The target is a sterol-binding protein from Gammaproteobacteria.

Target sequence: MTTQELIDALIPAVDKFGGFPSSVKFKIGDASVIHVHNKEVVAEDKDASCTITMSLDTMKEIMAGETDAMSAVMEGDVEVEGDTSVAVSVQGLF

Starting binder, a nanobody numbered sequentially along its chain: QVQLQESGGGLVQPGGSLRLSCAASGFTFSKYDMYWVRQAPEKGLEWVSTIDKDGSETYYKDSVKGRFTVSRDNAKNTLYLQMNSLKPEDAAQYYCAAFWTQGKEMTNYRGQGTQVTVSS

Backbone model:
């Protein structure tokens, strides 16, 4: 999946969720960095209150419902930096 | 130093209820979000529920929404999980957990667990 394909999947999910008043940065695989603040989803590597790092395979598993984000965090497949309460809110996207 | 002790598990029929408790010590309980996770035989850990540090926000895995209720009593350093309408797929070892970040490092703790068995 390309960065644009990830953004296209995230935009409706973020809108349905209601947005992120605290900013979130997703680092997915080697190349995709996506910043979300309120309902704005952009491919920019800028500061965020919470940074969530995972492989593309892990992201695909979460999107497919094969695992959930918090279970992946506890197994070490998702790395969280910053405010962990924001990371729990990310489970509401999927 | 950090200790989490779960209790309240047992054997229950489908549709039954159990209330789990988790006694916490060795850290300032009211400063941290708390978690319930479970593990069925031959499966990985599965997140069940989260409650924030003051109890104002709760989160649930979709399969338990409407059936389970997480709560906490910060004066008693105790976390609770009320489980209603139990199903065979809920059978597992249940753990309370805490985790937090310090810089880029995540530290997590969990107790010894309490067994929930659901049998017809």
């Amino acid at each position: 999946m390309t960065t644009q394909e990830l953004i296209d999947a995230l935009i409706p999910a973020v809108d349905k969720f209601g947005g992120f008043p605290s900013s979130v940065k997703f680092k997915i695989g080697d190349a995709s960095v996506i910043h979300v603040h309120n309902k704005e989803v952009v491919a920019e590597d800028k500061d965020a209150s919470c940074t969530i790092t995972m492989s593309l395979d892990t992201m695909k598993e979460i999107m497919a419902g094969e695992t959930d984000a918090m279970s992946a965090v506890m197994e070490g497949d998702v790395e969280v930096e910053g405010d962990t309460s924001v990371a729990v809110s990310v489970q509401g996207l999927f | 130093q950090v200790q989490l002790q779960e209790s309240g598990g047992g054997l229950v029929q489908p549709g039954g209820s159990l209330r789990l408790s988790c006694a916490a010590s060795g850290f300032t309980f009211s400063k941290y979000d708390m978690y319930w996770v479970r593990q069925a035989p031959e499966k990985g850990l599965e997140w069940v529920s989260t409650i924030d540090k003051d109890g104002s926000e709760t989160y649930y895995k979709d399969s338990v929404k409407g059936r389970f209720t997480v709560s906490r009593d910060n004066a008693k350093n105790t976390l609770y999980l009320q489980m209603n309408s139990l199903k065979p797929e809920d059978a597992a070892q249940y753990y309370c957990a805490a985790f937090w970040t310090q810089g880029k490092e995540m530290t997590n703790y969990r107790g010894q667990g309490t067994q929930v068995t659901v049998s017809s």

All structures and binding changes described here are computational predictions, not experimental observations.

Does the binder's Thr101Leu variant still hold onto the target as well as the starting design?

Result: No, it is predicted to hold on less well. Neither version settles into a reliable pose, so contacts cannot explain this CDR3 edit. The starting sequence remains the working design.

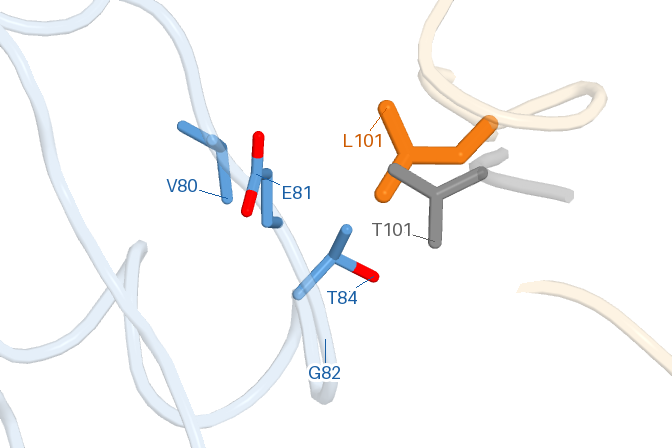
Thr101Leu beside target Val80, Glu81, Gly82 and Thr84, with the old side chain gray, the new one orange and target residues blue. Only one of the repeated predictions is pictured each time, with dashes for its possible hydrogen bonds; the text goes by what most predictions agree on, which may be fewer bonds.

Does Thr50Val, in CDR2, leave the binder's affinity intact?

Result: No, predicted affinity drops. Valine replaces threonine's hydroxyl with a methyl, but without a dependable pose for either version the cause stays open. The edit is dropped.

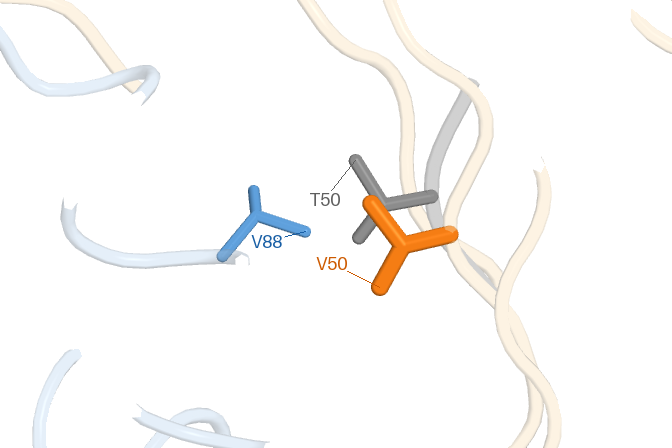
Thr50Val with target Val88.

Is Phe99Asn, in CDR3, likely to hurt the interaction with the target?

Result: Yes, it is predicted to hurt, and the binder keeps Phe99. Losing a hydrophobic side chain may be the cost, though neither version can be placed reliably on the target.

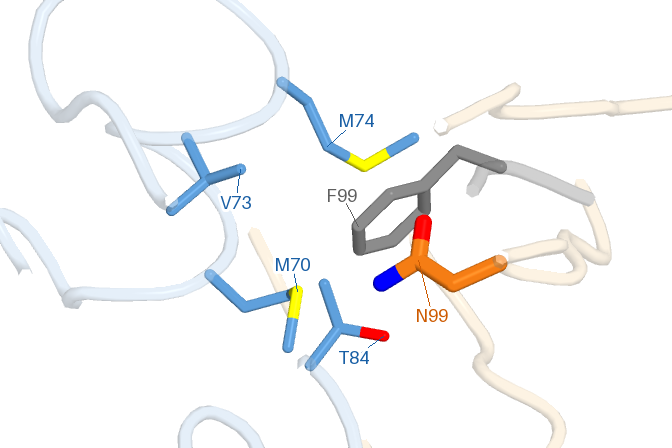
Phe99Asn with target Met70, Val73, Met74 and Thr84.

With Asp33Tyr in CDR1, does the binder hold on as well as before?

Result: Yes, and it is predicted to hold far better. A well-defined pose appears, with the new tyrosine resting against target Thr84, Ser85 and Val88. A broad, neutral ring probably covers this uncharged helical patch better than a short carboxylate can. The edit enters the working design.

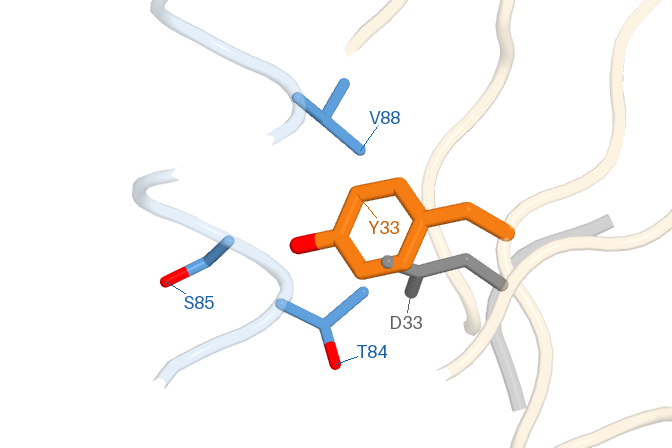
Asp33Tyr with target Thr84, Ser85 and Val88.

Does Phe99Leu leave affinity intact?

Result: Predicted affinity actually rises sharply, and the edit is kept. Phenylalanine touches target Met70, Val73, Val80, Thr84, Ala87 and Val88, whereas leucine reaches only Val73 and Thr84. Elsewhere, binder Tyr35 gains a hydrogen bond to the backbone of target Met74, and binder Val37 and Leu45 meet target Ser71. A smaller side chain that is still hydrophobic may let the surrounding surface seat better.

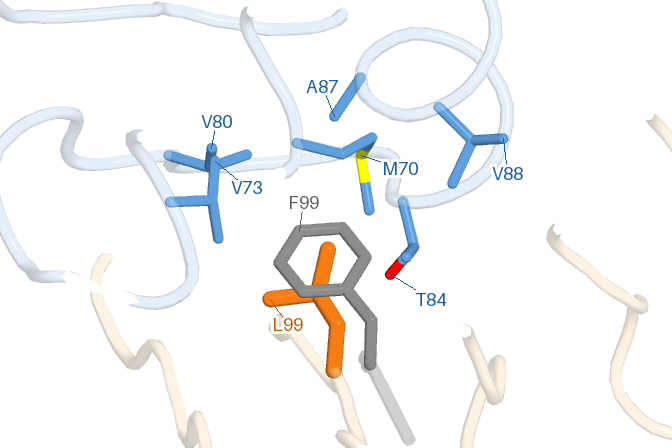
Phe99Leu with target Met70, Val73, Val80, Thr84, Ala87 and Val88.

Would Trp100His, in CDR3, hurt the interaction?

Result: No, the predicted interaction stays about the same. Either ring only grazes target Thr84, which suggests that tryptophan's bulk contributes little. The working design keeps Trp100.

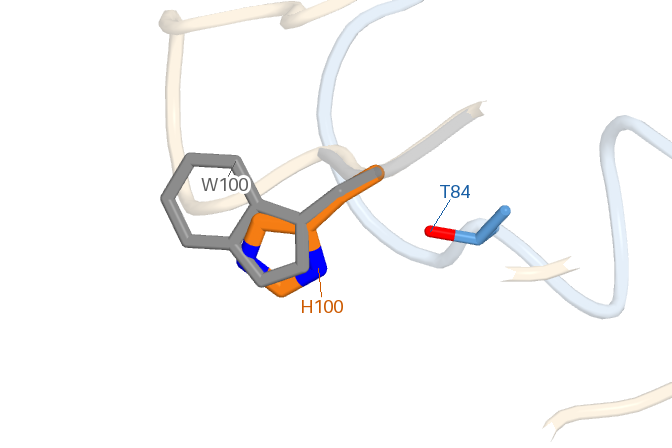
Trp100His with target Thr84.

Does the Lys31Asp variant grip the target as well as the working design?

Result: No, its predicted grip is weaker, so the edit is set aside. Neither residue at this CDR1 position makes lasting contact with the target. Binder Val37 loses touch with target Ser71, but the contacts do not clearly explain the cost of reversing the charge.

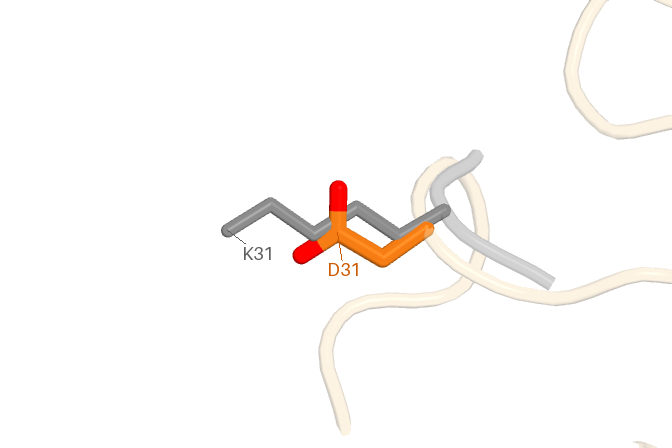
Lys31Asp, with no target residue close enough to draw.

Do Lys31Asp, Tyr33Asp and Thr107Ile together preserve affinity?

Result: No, predicted affinity falls steeply, and the set is discarded. Aspartate at binder position 33 only brushes target Ser85, where tyrosine covers Thr84, Ser85 and Val88. Binder positions 31 and 107 have no stable contact before or after. Other contacts rearrange, including a new salt bridge from binder Lys61 to target Asp68. Losing the ring plausibly matters, but this design does not separate the edits.

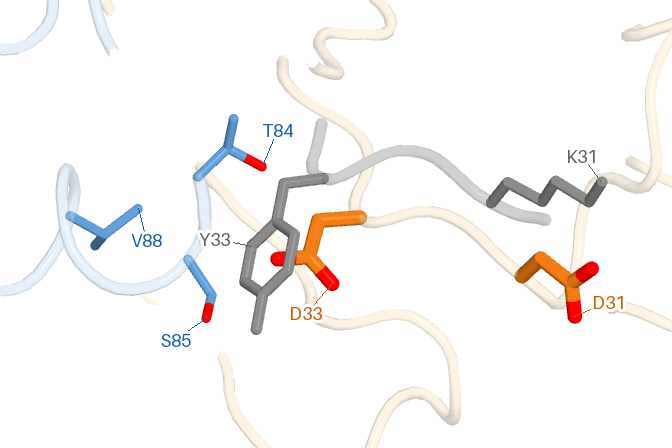
Tyr33Asp and Lys31Asp with target Thr84, Ser85 and Val88.

Is Tyr32Phe, in CDR1, likely to harm binding?

Result: No, predicted binding is about the same. Neither ring engages the target steadily, so the hydroxyl appears dispensable. The working design is unchanged.

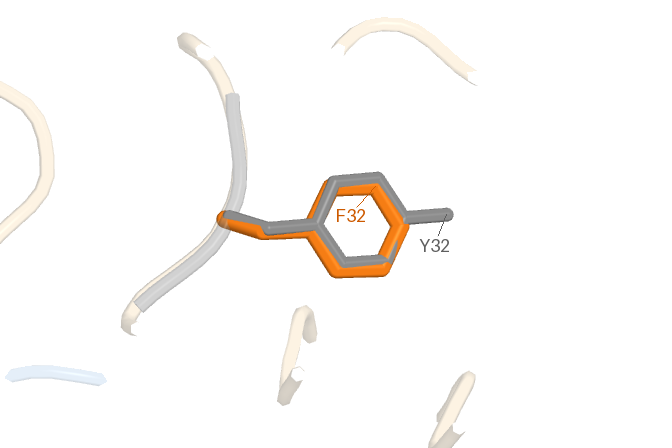
Tyr32Phe, with no target residue near enough to show.

Does a design with Tyr33Asp, Thr101Val and Met106Gln hold on as well as before?

Result: No, it is predicted to hold far less well, and its pose becomes uncertain. In the working design, Thr101 touches target Val80 and hydrogen-bonds with target Thr84 and the Gly82 backbone, while binder Met106 lies against target Glu79 and Val80. The edits remove a hydroxyl, a hydrophobic side chain and the binder's Tyr33 ring at once, so none can be singled out. None is kept.

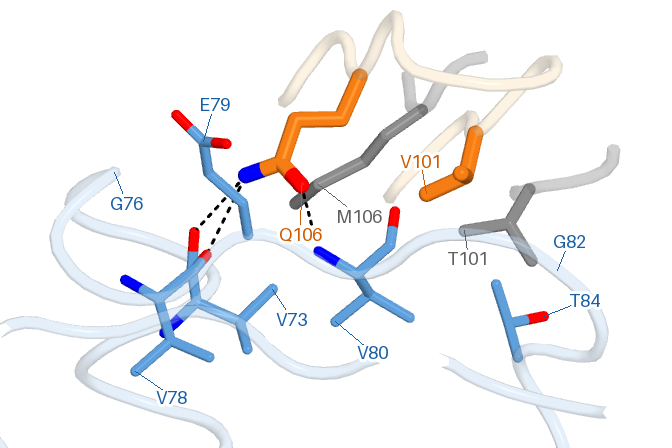
Met106Gln and Thr101Val with target residues including Glu79, Val80, Gly82 and Thr84.

Do Tyr33Ser, Thr101Ser and Asn108Leu leave affinity intact?

Result: No, computed affinity drops greatly, with no reliable pose. Binder Asn108 hydrogen-bonds to the backbone of target Val73 and Met74, which a leucine side chain cannot do. The serines also offer less packing surface than the residues they replace. Any of these losses could contribute, and the working design stands.

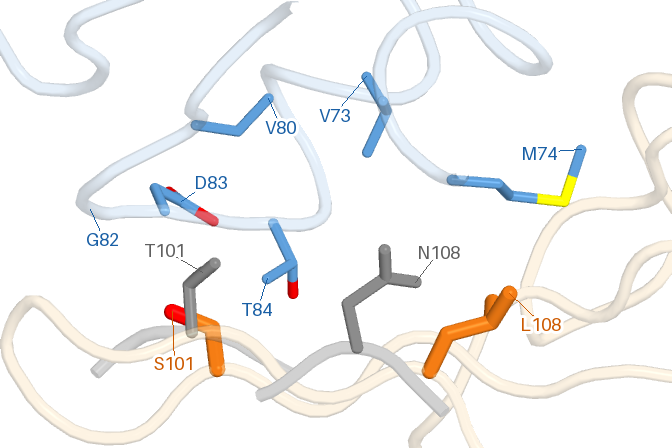
Thr101Ser and Asn108Leu with target Val73, Met74, Val80, Gly82, Asp83 and Thr84.

Is Tyr33Asn on its own likely to hurt the interaction?

Result: Yes, it is predicted to hurt badly, so tyrosine stays. This edit alone leaves the binder without a defined pose. Like aspartate, asparagine is probably too small and polar to replace the ring against target Thr84, Ser85 and Val88.

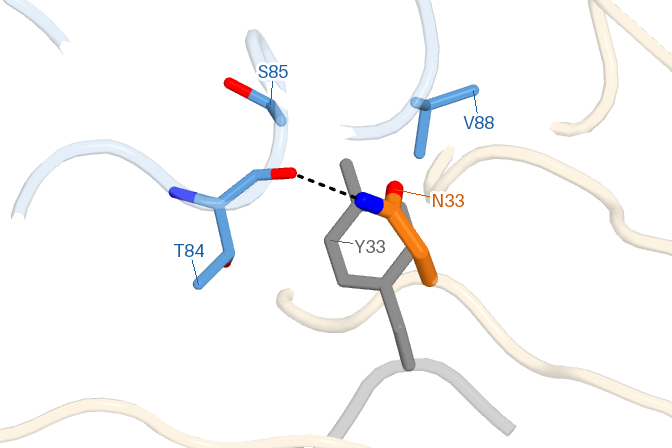
Tyr33Asn with target Thr84, Ser85 and Val88.

With Tyr35Arg in CDR1, does the binder still hold on as well?

Result: No, its predicted hold is far weaker, and the edit is dropped. Tyrosine lies against target Met70 and Met74 and hydrogen-bonds to the latter's backbone. With arginine the binder takes a different pose, touching target Met70 and forming a salt bridge with target Asp68. The charge pair apparently cannot replace a ring fitted against both methionines.

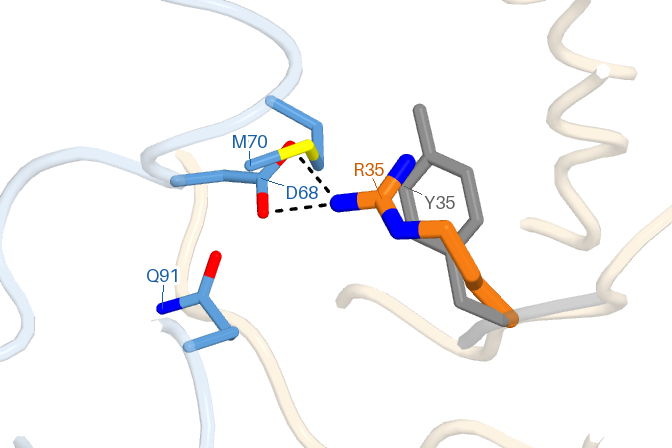
Tyr35Arg with target Asp68, Met70 and Gln91, the old binder laid onto the new pose.

Does Ala97Ile, in CDR3, preserve affinity?

Result: No, predicted affinity falls sharply, and alanine stays. Its methyl sits against target Met74, while the isoleucine variant has no trustworthy pose. There may be no room here for a larger, branched side chain.

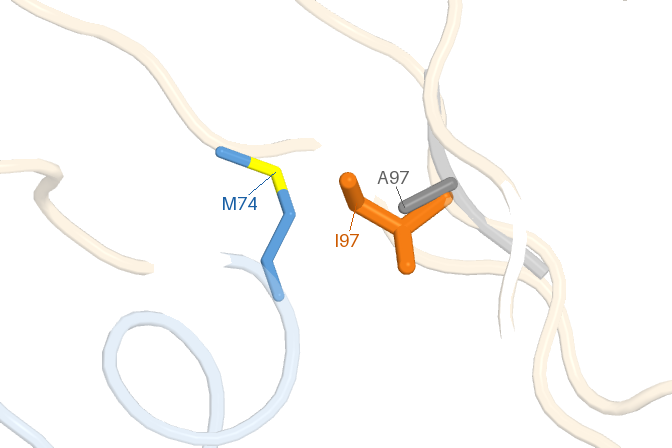
Ala97Ile with target Met74, the variant laid onto the earlier design's pose.

Would Gly103Arg, in CDR3, harm the interaction?

Result: Yes, the predicted harm is large, and the edit is not kept. The glycine forms a backbone-to-backbone hydrogen bond with target Gly82, and with arginine no clear pose remains. Glycine's small size and flexibility may be what allow this close approach.

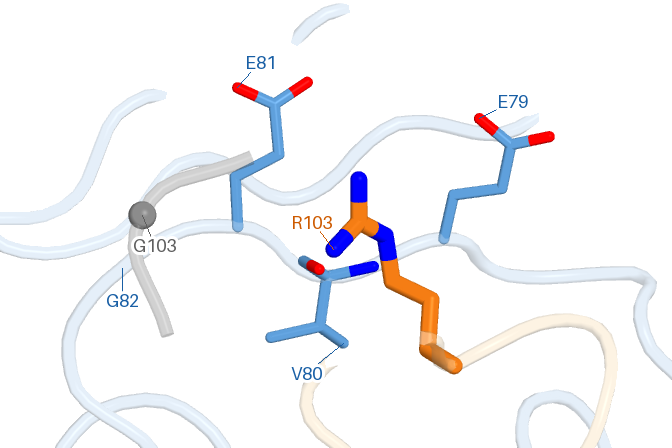
Gly103Arg with target Glu79, Val80, Glu81 and Gly82, the variant laid onto the earlier design's pose.

Does a design with Tyr32Phe, Trp100His and Thr107Ile hold on as well as before?

Result: Yes, it is predicted to hold even better, and all three edits join the working design. Binder positions 32 and 107 still lack lasting contacts, and position 100 still only skims target Thr84. Binder Tyr35 loses its hydrogen bond, and binder Val37 and Leu45 leave target Ser71, so the contacts do not explain the gain. The first two edits are each about neutral alone, but Thr107Ile is not tested alone, so the benefit may depend on the combination.

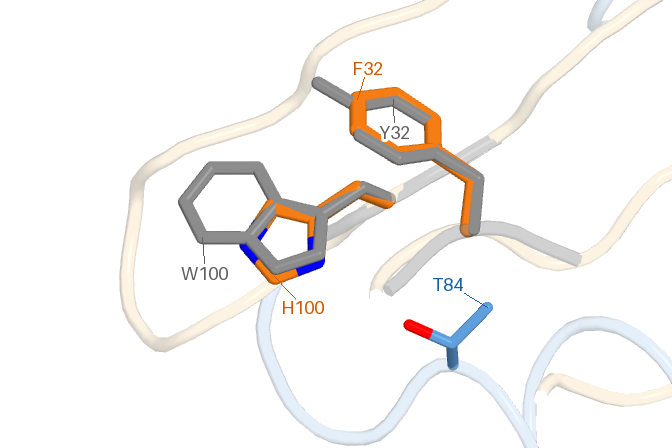
Trp100His and Tyr32Phe with target Thr84.

Does Thr50Asn leave affinity intact?

Result: No, predicted affinity drops, and threonine stays. It rests against target Val88, whereas asparagine only grazes target Met70 and Val88. Binder Tyr59 also loses its contact with that valine. Since Thr50Val fares worse in the starting design too, both threonine's branched shape and its hydroxyl may matter.

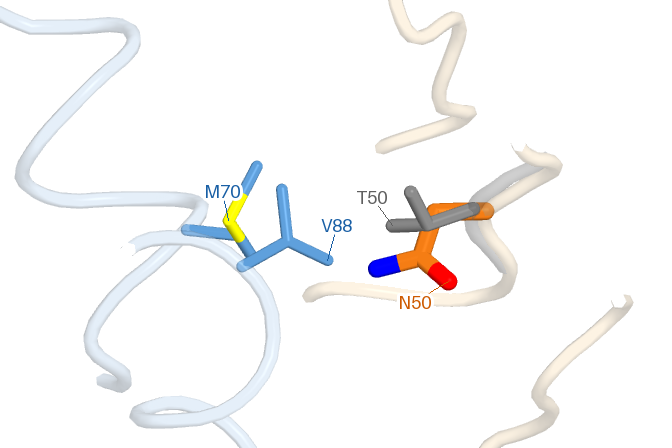
Thr50Asn with target Met70 and Val88.

Is Gly103Lys likely to hurt the interaction?

Result: Yes, it is predicted to hurt, so glycine is retained. Lysine loses the backbone hydrogen bond and scarcely reaches target Gly82. Binder Gln102 takes over that bond, while binder Leu99 loses contact with target Val73. As with arginine, a long side chain seems to disturb the loop, despite the target's nearby acidic residues.

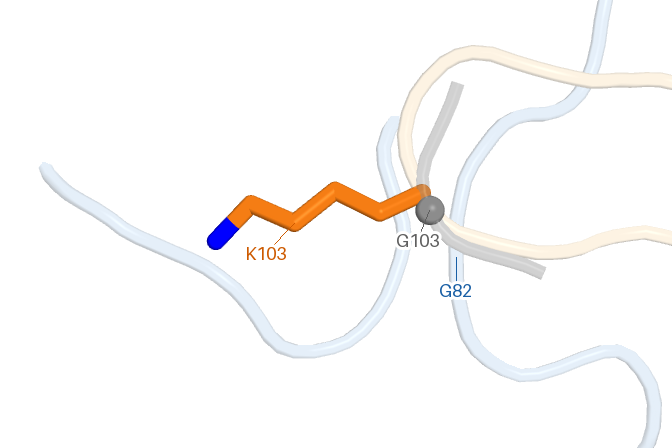
Gly103Lys with target Gly82.

Does the Tyr35Trp variant hold onto the target as well as before?

Result: No, it is predicted to hold far less well, and tyrosine stays. Tryptophan keeps the contacts with target Met70 and Met74 and adds Val73. However, binder Leu99 and Asn108 lose their packing against that valine, and binder Tyr95 leaves target Met74. The larger ring probably displaces its neighbours, and new contacts with target Ser71 and Glu81 do not compensate.

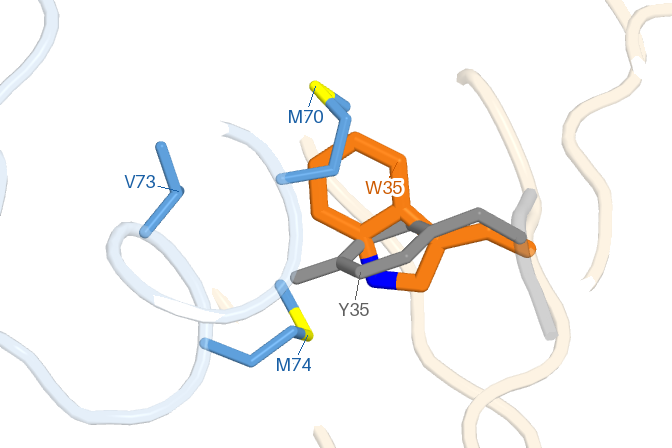
Tyr35Trp with target Met70, Val73 and Met74.

The best design overall carries Tyr32Phe, Asp33Tyr, Phe99Leu, Trp100His and Thr107Ile. It has a confidently modelled interface and is predicted to bind far better than the start.

Final sequence: QVQLQESGGGLVQPGGSLRLSCAASGFTFSKFYMYWVRQAPEKGLEWVSTIDKDGSETYYKDSVKGRFTVSRDNAKNTLYLQMNSLKPEDAAQYYCAALHTQGKEMINYRGQGTQVTVSS

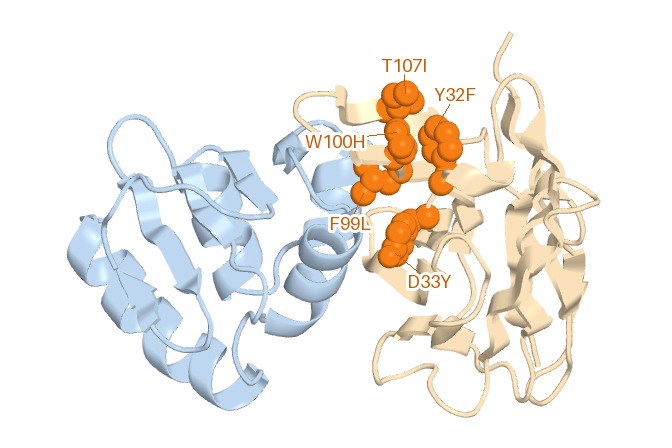
The final complex, with the target pale blue, the binder pale orange and side chains that differ from the start as orange spheres.

Against this target, the predictions favor neutral side chains of closely matched size. The clearest gains come from binder Tyr33, covering target Thr84, Ser85 and Val88, and the medium-sized hydrophobic Leu99, against target Val73 and Thr84. Binder Thr50 and Tyr59 also meet target Val88. Target Met74 is surrounded by the binder's Tyr35, small Ala97 and framework residues Val37, Leu45, Tyr95 and Arg110, the last also forming a salt bridge with target Glu75.

The favored design also keeps hydrogen bonds from binder Thr101, Gly103 and Asn108 to the target's backbone, with binder Met106 against target Glu79 and Val80, although only the glycine is tested alone in a defined pose. In the binder, the predictions argue against small polar residues at 33, arginine or tryptophan at 35, valine or asparagine at 50, extra bulk at 97, long charged side chains at 103 and aspartate at 31.